Client: A phenylalanine sits on a loop at this target's binding site. The target is an Fe2OG dioxygenase domain-containing protein from Heteroscleromorpha, possibly just one domain, and my binder is an 86-residue minibinder.

Target: MEDPIKWPPVFEELRPSLQDNQSMSPAITVAPFLKEGLSLSNALTPEECKAIVSLTESKGYQDASQYCYMYNDRYNDRYMSDDPKLSEFIWDRLKPYIPARVEAFDAQWSLEGLNTRFRFCKYVSGHYFGAHTDGIYTINSDHKSILTCMFYLNGTDEFEGGLTNFITHKTRKLKHSVTPEPGLCVIFPQANLDFYHEGTKVTSGVKYIMRTDVMYKRITS

Starting binder: EIKKFKFKNYNVILQQLGKNDFYLILISEDGVEDIGGGNFKSQRYTVDDDDDEDFDEDDLILLVKIFLQFHLDDFQDYYIDDIKLV

Modelled complex:
């Protein structure tokens, strides 16, 4: 069951640095990748990215490394926030680009919003996320996340390695590679073997990301 | 061709229908209705990727994990270690 611990929101401390959604410049642009993935350029401004990194660093990241014998290793640090207002802010910005309706697991799903829980991840030299599929956040059987929503908060001018590679599950043949850049957002299916992916090892510098989930409601027939 | 997996009080039956084509059944033991308001789910699962090699046991466990993760509440990634081929 969902744990009762709530992590403090960060929206009010970020708000002075956030660009008004009605005046985004440059404009958000969308490129599809693979069958159901979306890449959104300029989804955050460079100033927004810097503010998020600075704030979460001031709050302090904690070791979130996890070894899994059969599935994946994850080596990173993490800061957590339960933030309905940040979720609403990001939702207002991204909603026009997110699929209003998706098919998954023999059902149709309608777009509901973003998870209010944000994960801010920090990867230092030697850190990586072994190949995996992303997990599902479940409110109940009719309310689940279907897509990941992940932002890069900095780019390869500040670190080496740290790519997001979508690969085949057995022979790890490269299908698509995402090179981090500040404000780039990727949206892709969770619990889907065709979106098996890894975060490659950071070999120098520090990589930062912000992640939430896109929430859907099951359409009953 | 048909394999059975156990996870806690659940059984998963997996039938490979083709190279990348599967049929899966999730069954809650003793008729407990904790799978989306019922006690079983079944579905076809097709992998679009052409990965040149066949699924081995570890690949099938990964499919079972994905299937459980979607249908069970509070499924954690590390639970993959608790999925056992029967």
């Amino acid at each position: 069951m969902e744990d009762p611990i709530k992590w403090p929101p960060v929206f009010e401390e970020l708000r002075p640095s956030l660009q008004d959604n009605q005046s985004m410049s440059p404009a958000i642009t969308v490129a599809p990748f693979l069958k159901e993935g979306l890449s959104l350029s300029n989804a955050l401004t460079p100033e927004e990215c810097k503010a998020i990194v600075s704030l979460t660093e001031s709050k302090g990241y904690q070791d979130a490394s996890q070894y899994c014998y059969m599935y994946n290793d994850r080596y990173n640090d993490r800061y957590m926030s339960d933030d309905p207002k940040l979720s609403e802010f990001i939702w207002d910005r991204l909603k026009p680009y997110i699929p209003a309706r998706v098919e998954a697991f023999d059902a149709q799903w309608s777009l509901e919003g973003l998870n209010t829980r944000f994960r801010f991840c920090k990867y230092v030299s030697g850190h990586y996320f072994g190949a995996h599929t992303d997990g599902i956040y479940t409110i109940n059987s009719d309310h689940k996340s279907i897509l990941t929503c992940m932002f890069y908060l900095n780019g390869t001018d500040e670190f080496e390695g740290g790519l997001t590679n979508f690969i085949t599950h057995k022979t790890r043949k490269l299908k698509h590679s995402v090179t981090p850049e500040p404000g780039l957002c990727v949206i892709f299916p969770q619990a889907n073997l065709d979106f098996y992916h890894e975060g490659t090892k950071v070999t120098s510098g520090v990589k930062y990301i912000m992640r939430t989930d896109v929430m859907y409601k099951r359409i009953t027939s | 061709e048909i394999k059975k997996f156990k996870f806690k009080n659940y059984n998963v039956i997996l039938q490979q229908l083709g190279k990348n084509d599967f049929y899966l059944i999730l069954i809650s033991e003793d008729g407990v209705e904790d799978i989306g308001g019922g006690n079983f789910k079944s579905q076809r699962y097709t992998v679009d990727d052409d990965d040149d090699e066949d699924f081995d046991e570890d690949d099938l466990i990964l499919l079972v994990k994905i299937f459980l993760q979607f249908h069970l509440d509070d499924f954690q990634d590390y639970y993959i270690d608790d999925i056992k081929l029967v």

Consultant: Every structure and effect on binding here comes from prediction, not laboratory measurement. Substitutions are in the binder, and the partners they touch belong to the target. Each design is compared with the best so far, called the reference.

Client: Gln43, on a strand, packs against target Phe105; Leu62, in the first helix, against Tyr71, Leu193 and Tyr196. Are Gln43→Met and Leu62→His likely to gain or lose affinity?

Consultant: Likely to lose it. Met43 still meets Phe105, but His62 trades its partners for packing and a hydrogen bond with His169. That hydrophobic patch may suit a polar ring poorly.

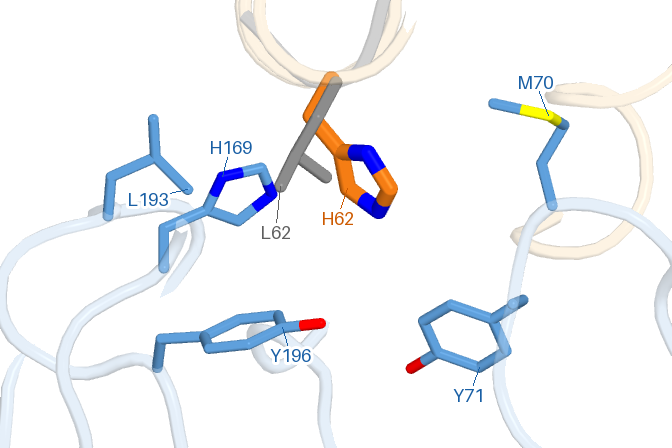
Leu62→His near target Tyr71, His169, Leu193 and Tyr196, with the old side chain gray, the new orange and target residues blue. Only one of the repeated predictions is pictured each time, with dashes for its possible hydrogen bonds; the description keeps to bonds found in a majority of the models.

Client: In which direction do Gln43→Thr and Phe55→Glu push predicted binding? Gln43 touches Phe105, and loop residue Phe55 rests on His169 and Leu193.

Consultant: Sharply downward, by prediction. No reliable bound arrangement emerges, so contacts offer no explanation, though a charge beside Leu193 could be costly.

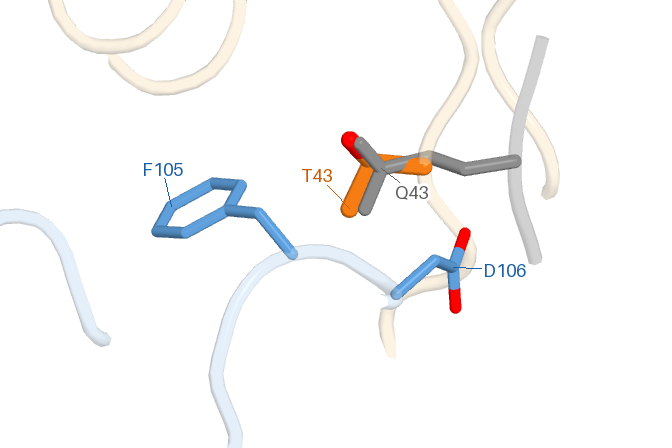
Gln43→Thr beside target Phe105 and Asp106.

Client: Do Gln43→Val, again at Phe105, and Asp77→Asn compromise modelled binding? Asp77, in the second helix, only grazes Cys68, Tyr71 and Asn72.

Consultant: No, they are a predicted improvement and become the reference. Val43 packs against Phe105 and Asp106, binder Tyr45 joins it on Phe105, and Asn77 stays peripheral. Nonpolar packing around that ring may help, but neither substitution is isolated.

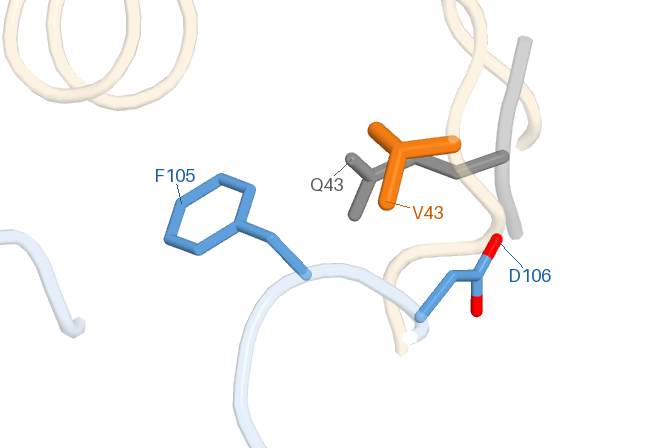
Gln43→Val beside target Phe105 and Asp106.

Client: What would you expect from Asp49→Glu with Phe70→Leu? Loop residue Asp49 salt-bridges Lys175 and contacts Asp194. Helical Phe70 nestles among Phe105, Trp109, Ile136, Lys144 and Ile146.

Consultant: Expect weaker binding. Glu49 shifts to Thr168 and His169, while Leu70 keeps only Phe105 and a backbone hydrogen bond to Lys144. The longer acid's loss of the salt bridge is one plausible cost.

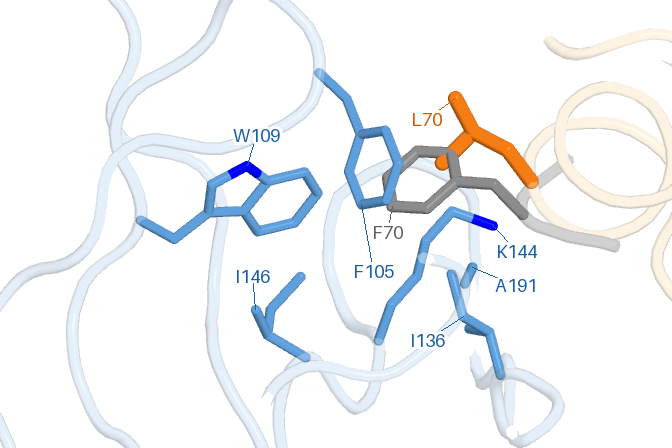
Phe70→Leu among target Phe105, Trp109, Ile136, Lys144 and Ile146.

Client: Is a design with Tyr45→Leu, Asp49→Ala, Asp56→Lys and Ile80→Lys predicted to bind less or more avidly? Tyr45 touches Phe105 and hydrogen-bonds to Leu193's backbone, the aspartates pair with Lys175 and Lys170 respectively, and Ile80 meets target Tyr71.

Consultant: Far less avidly, the model predicts, with no dependable placement. Removing acids and adding positive charge near a lysine-rich surface may be responsible.

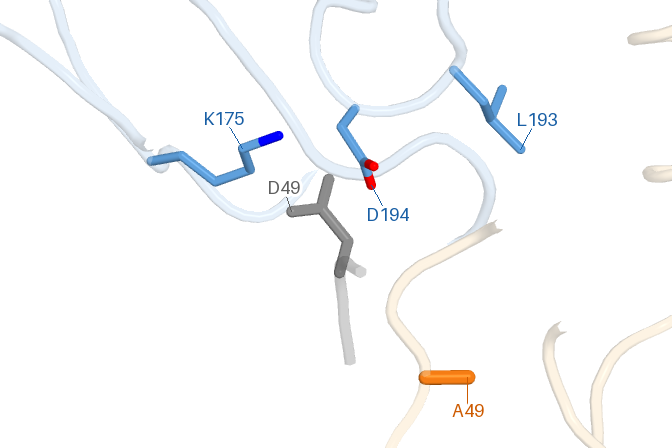
Asp49→Ala, overlaid on the reference's pose, near target Lys175 and Asp194.

Client: Evaluate Gly36→Asp with Ile66→Val: better, worse or equivalent? Gly36, in a loop, brushes Ser141; helical Ile66 lies against Thr133, Ala191 and Leu193.

Consultant: A better predicted binder, and the new reference. Val66 keeps the same partners, while Asp36 packs against Ser141 and salt-bridges Arg218. That charge pair is the likelier contributor.

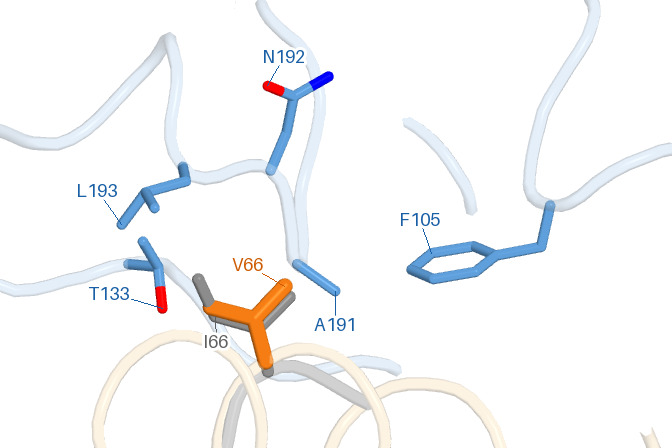
Ile66→Val near target Thr133, Ala191 and Leu193.

Client: Loop residue Asp51 hydrogen-bonds to Thr168, Thr171 and the backbone of Lys170 and Thr171; Asn77 skims Thr133. Are Asp51→His and Asn77→Phe expected to gain or lose affinity?

Consultant: They are likely to lose a great deal. Phe77 reaches Met70, but His51 merely brushes His169. A compact carboxylate probably accepts that loop's hydrogen bonds in a way histidine cannot.

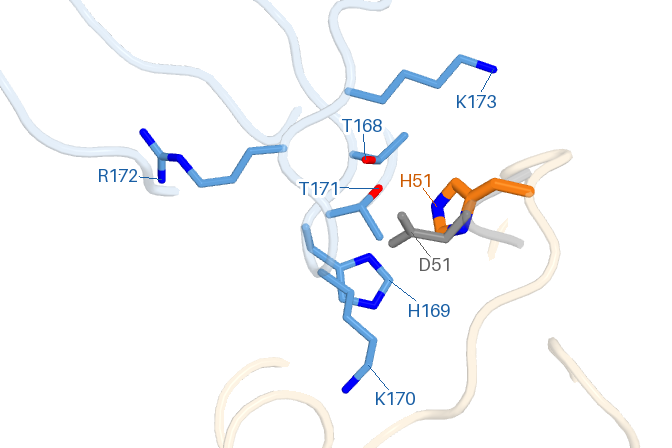
Asp51→His beside target Thr168, His169, Lys170 and Thr171.

Client: Which way do Val47→Phe, Asp54→Pro, Leu63→Phe and His71→Arg push computed binding? Val47 and Leu63 lightly touch Leu193, Asp54 grazes Lys170, and binder His71 leans on Phe105.

Consultant: Downward, in the prediction. Both phenylalanines reach His169 and Leu193, and Pro54's backbone bonds to Lys170. However, Arg71 has no stable partner, binder Val43 leaves Phe105, and binder Asp36 loses its salt bridge. Those losses may outweigh the added packing.

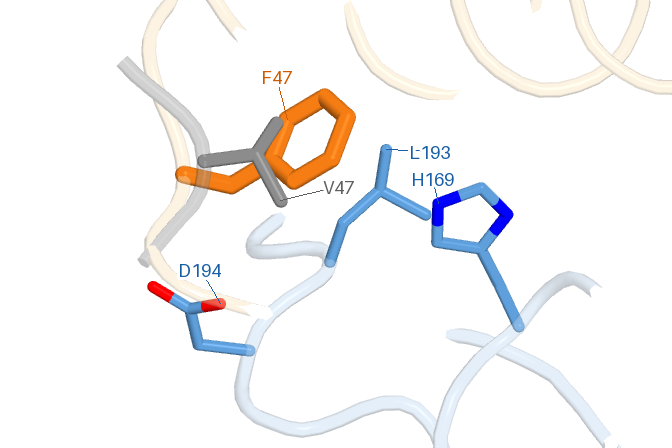
Val47→Phe near target His169, Leu193 and Asp194.

Client: Do Leu62→Phe and Asp81→Glu compromise predicted binding? Leu62 currently sits against Leu193 and Tyr196, and Asp81 has no lasting contact.

Consultant: Yes, severely, according to the model. Phe62 keeps its partners and adds Thr133, and Glu81 bonds to Tyr69's backbone, so local contacts don't explain it. Binder Asp36 loses Ser141 and Arg218, suggesting the larger ring may shift the binder.

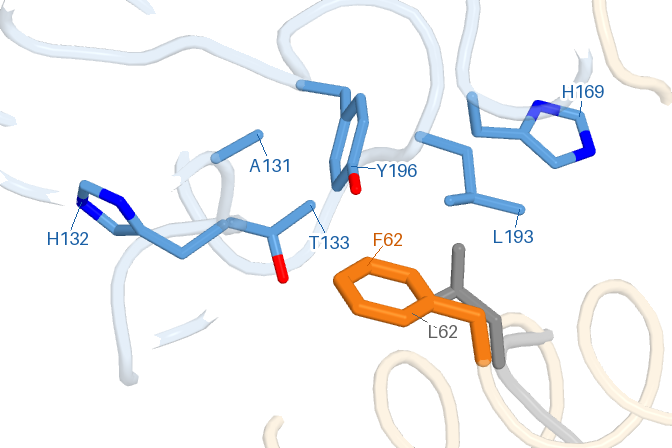
Leu62→Phe near target Thr133, Leu193 and Tyr196.

Client: What would you expect from Asp36→Gly with Gln69→Glu? Asp36 holds Ser141 and Arg218; helical Gln69 hydrogen-bonds to Thr133's side chain and backbone and touches Gly135 and Ala191.

Consultant: Expect weaker binding. Gly36 forfeits the salt bridge. Glu69 loses Ala191 and the bond to Thr133's backbone, perhaps because it lacks glutamine's hydrogen bond donor. Either could matter.

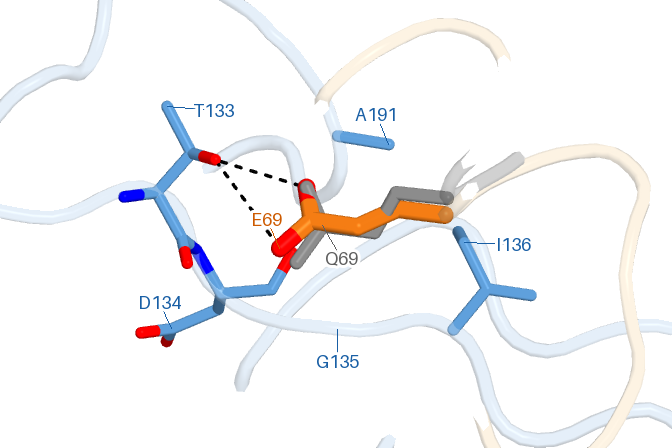
Gln69→Glu near target Thr133, Gly135 and Ala191.

Client: Lys65 hydrogen-bonds to Thr133, and Phe70 occupies the pocket by Trp109. With Lys65→Leu and Phe70→Tyr, is binding predicted to be less or more avid?

Consultant: Less avid, as modelled. Leu65 cannot make that bond, and Tyr70 loses Ala104, Ile146 and Ala191. Its hydroxyl may be unwelcome in a largely nonpolar pocket.

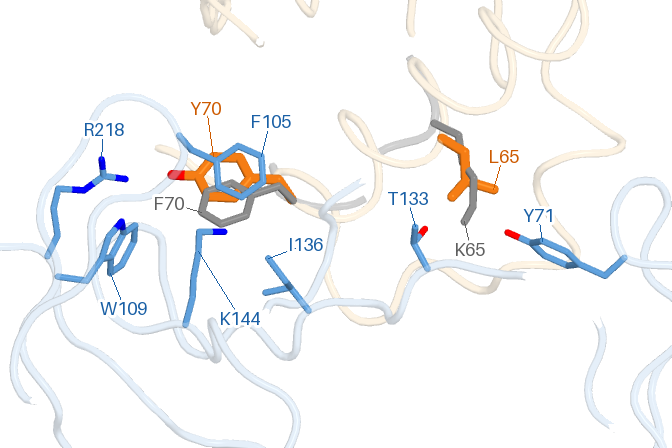
Phe70→Tyr and Lys65→Leu near target Phe105, Trp109, Thr133 and Ile136.

Client: Evaluate Phe55→Ser, Asp59→His, Lys65→Ser and Asn77→Val. Phe55 covers His169 and Leu193, Asp59 salt-bridges Lys170, Lys65 bonds to Thr133, and Asn77 grazes it.

Consultant: A much worse predicted binder, without a credible bound structure. Losing an aromatic ring and a charge pair together could explain that, but blame cannot be divided.

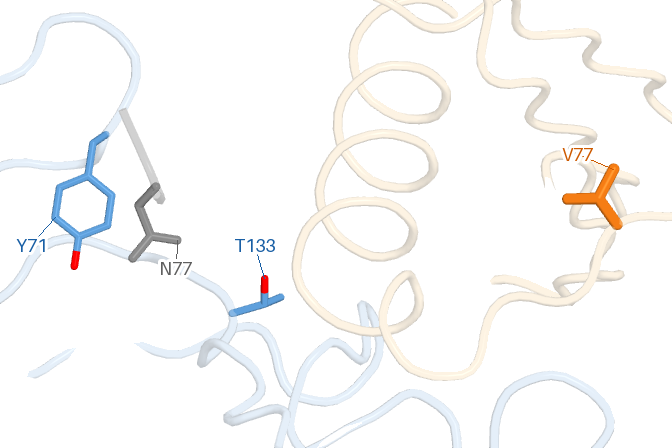
Asn77→Val, overlaid on the reference's pose, near target Tyr71 and Thr133.

Client: Assess Arg44→Asn, Asp48→Asn, Phe55→Tyr and His71→Tyr. Arg44's backbone bonds to Asp106. Asp48 salt-bridges Lys35 and bonds through its backbone to the like-charged Asp194. Phe55 touches His169 and Leu193, and His71 touches Phe105.

Consultant: Likely to gain affinity, and this becomes the reference. Asn44 keeps the backbone bond, Tyr55 moves to Lys170, and binder Tyr71 stays on Phe105. Asn48 gives up Lys35 but adds a hydrogen bond to Asp194. Replacing repulsion with a donor plausibly helps, though the substitutions share the credit.

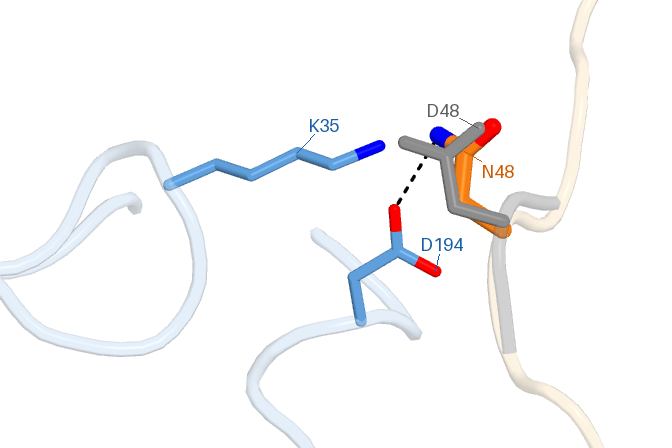
Asp48→Asn near target Lys35 and Asp194.

Client: Where do Phe70→Ile and Ile80→Val push modelled binding? Phe70 still occupies its pocket, while Ile80 brushes Cys68 and Met70.

Consultant: Nowhere much, by prediction, so the reference stays. Val80 has no persistent contact, and Ile70 retains only Phe105, Ala191 and the backbone bond to Lys144. The contacts don't explain this tolerance, which cautions against blaming Leu70 or Tyr70 earlier.

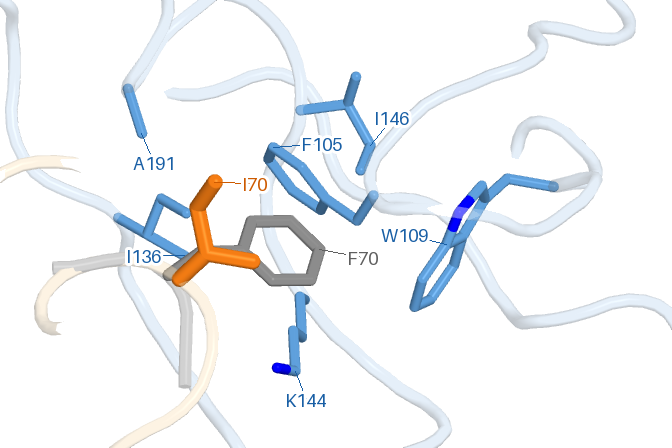
Phe70→Ile among target Phe105, Trp109, Ile146 and Ala191.

Client: Do Phe67→Ile and Gln76→Lys compromise computed binding? Helical Phe67 skims Phe105, and loop residue Gln76 has no regular partner.

Consultant: No, they roughly match the reference in the prediction and aren't kept. Ile67 packs against Phe105 and Lys76 stays free. Binder Asn44 and Tyr45 gain hydrogen bonds while binder Lys65 and Gln69 lose theirs to Thr133, perhaps cancelling out.

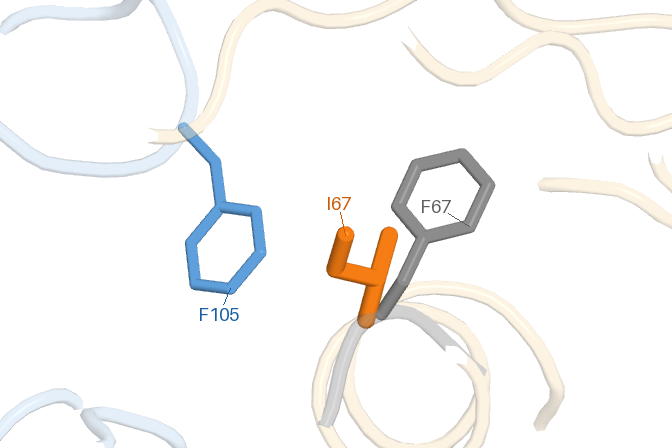
Phe67→Ile beside target Phe105.

Client: Which design is best overall?

Consultant: The one carrying Gly36→Asp, Gln43→Val, Arg44→Asn, Asp48→Asn, Phe55→Tyr, Ile66→Val, His71→Tyr and Asp77→Asn. It is predicted to bind far better than the start, with a confidently modelled interface.

Final binder: EIKKFKFKNYNVILQQLGKNDFYLILISEDGVEDIDGGNFKSVNYTVNDDDDEDYDEDDLILLVKVFLQFYLDDFQNYYIDDIKLV

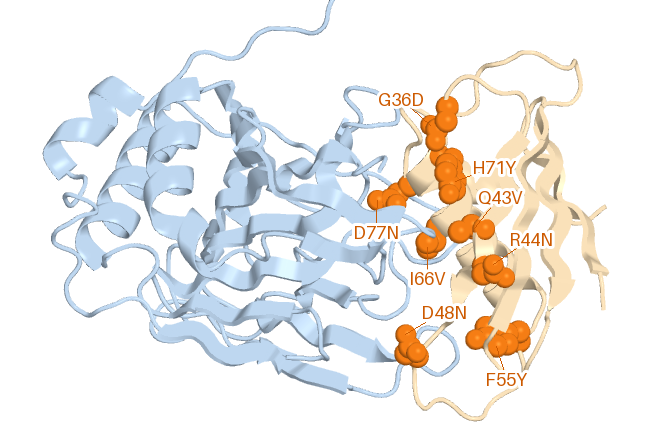
The final complex, with the target pale blue, the binder pale orange and side chains differing from the start as orange spheres.

Client: What does this target want from a binder?

Consultant: The predictions favor nonpolar packing around target Phe105 from binder Val43, Tyr45, Tyr71 and Phe70, although isoleucine appears tolerated at 70. Around target Leu193, they favor aliphatic residues at binder positions 62, 63 and 66.

They also favor binder aspartates at 36 facing Arg218, at 49 facing Lys175, at 51 against Thr168 and Thr171, and at 59 by Lys170. Neutral amides seem suited to 48, beside Asp194, and 69, beside Thr133, and an aromatic ring to 55.

They disfavor designs that strip those acids, put a ring at 62 or remove the one at 55. Because substitutions always come in groups, each preference remains an inference.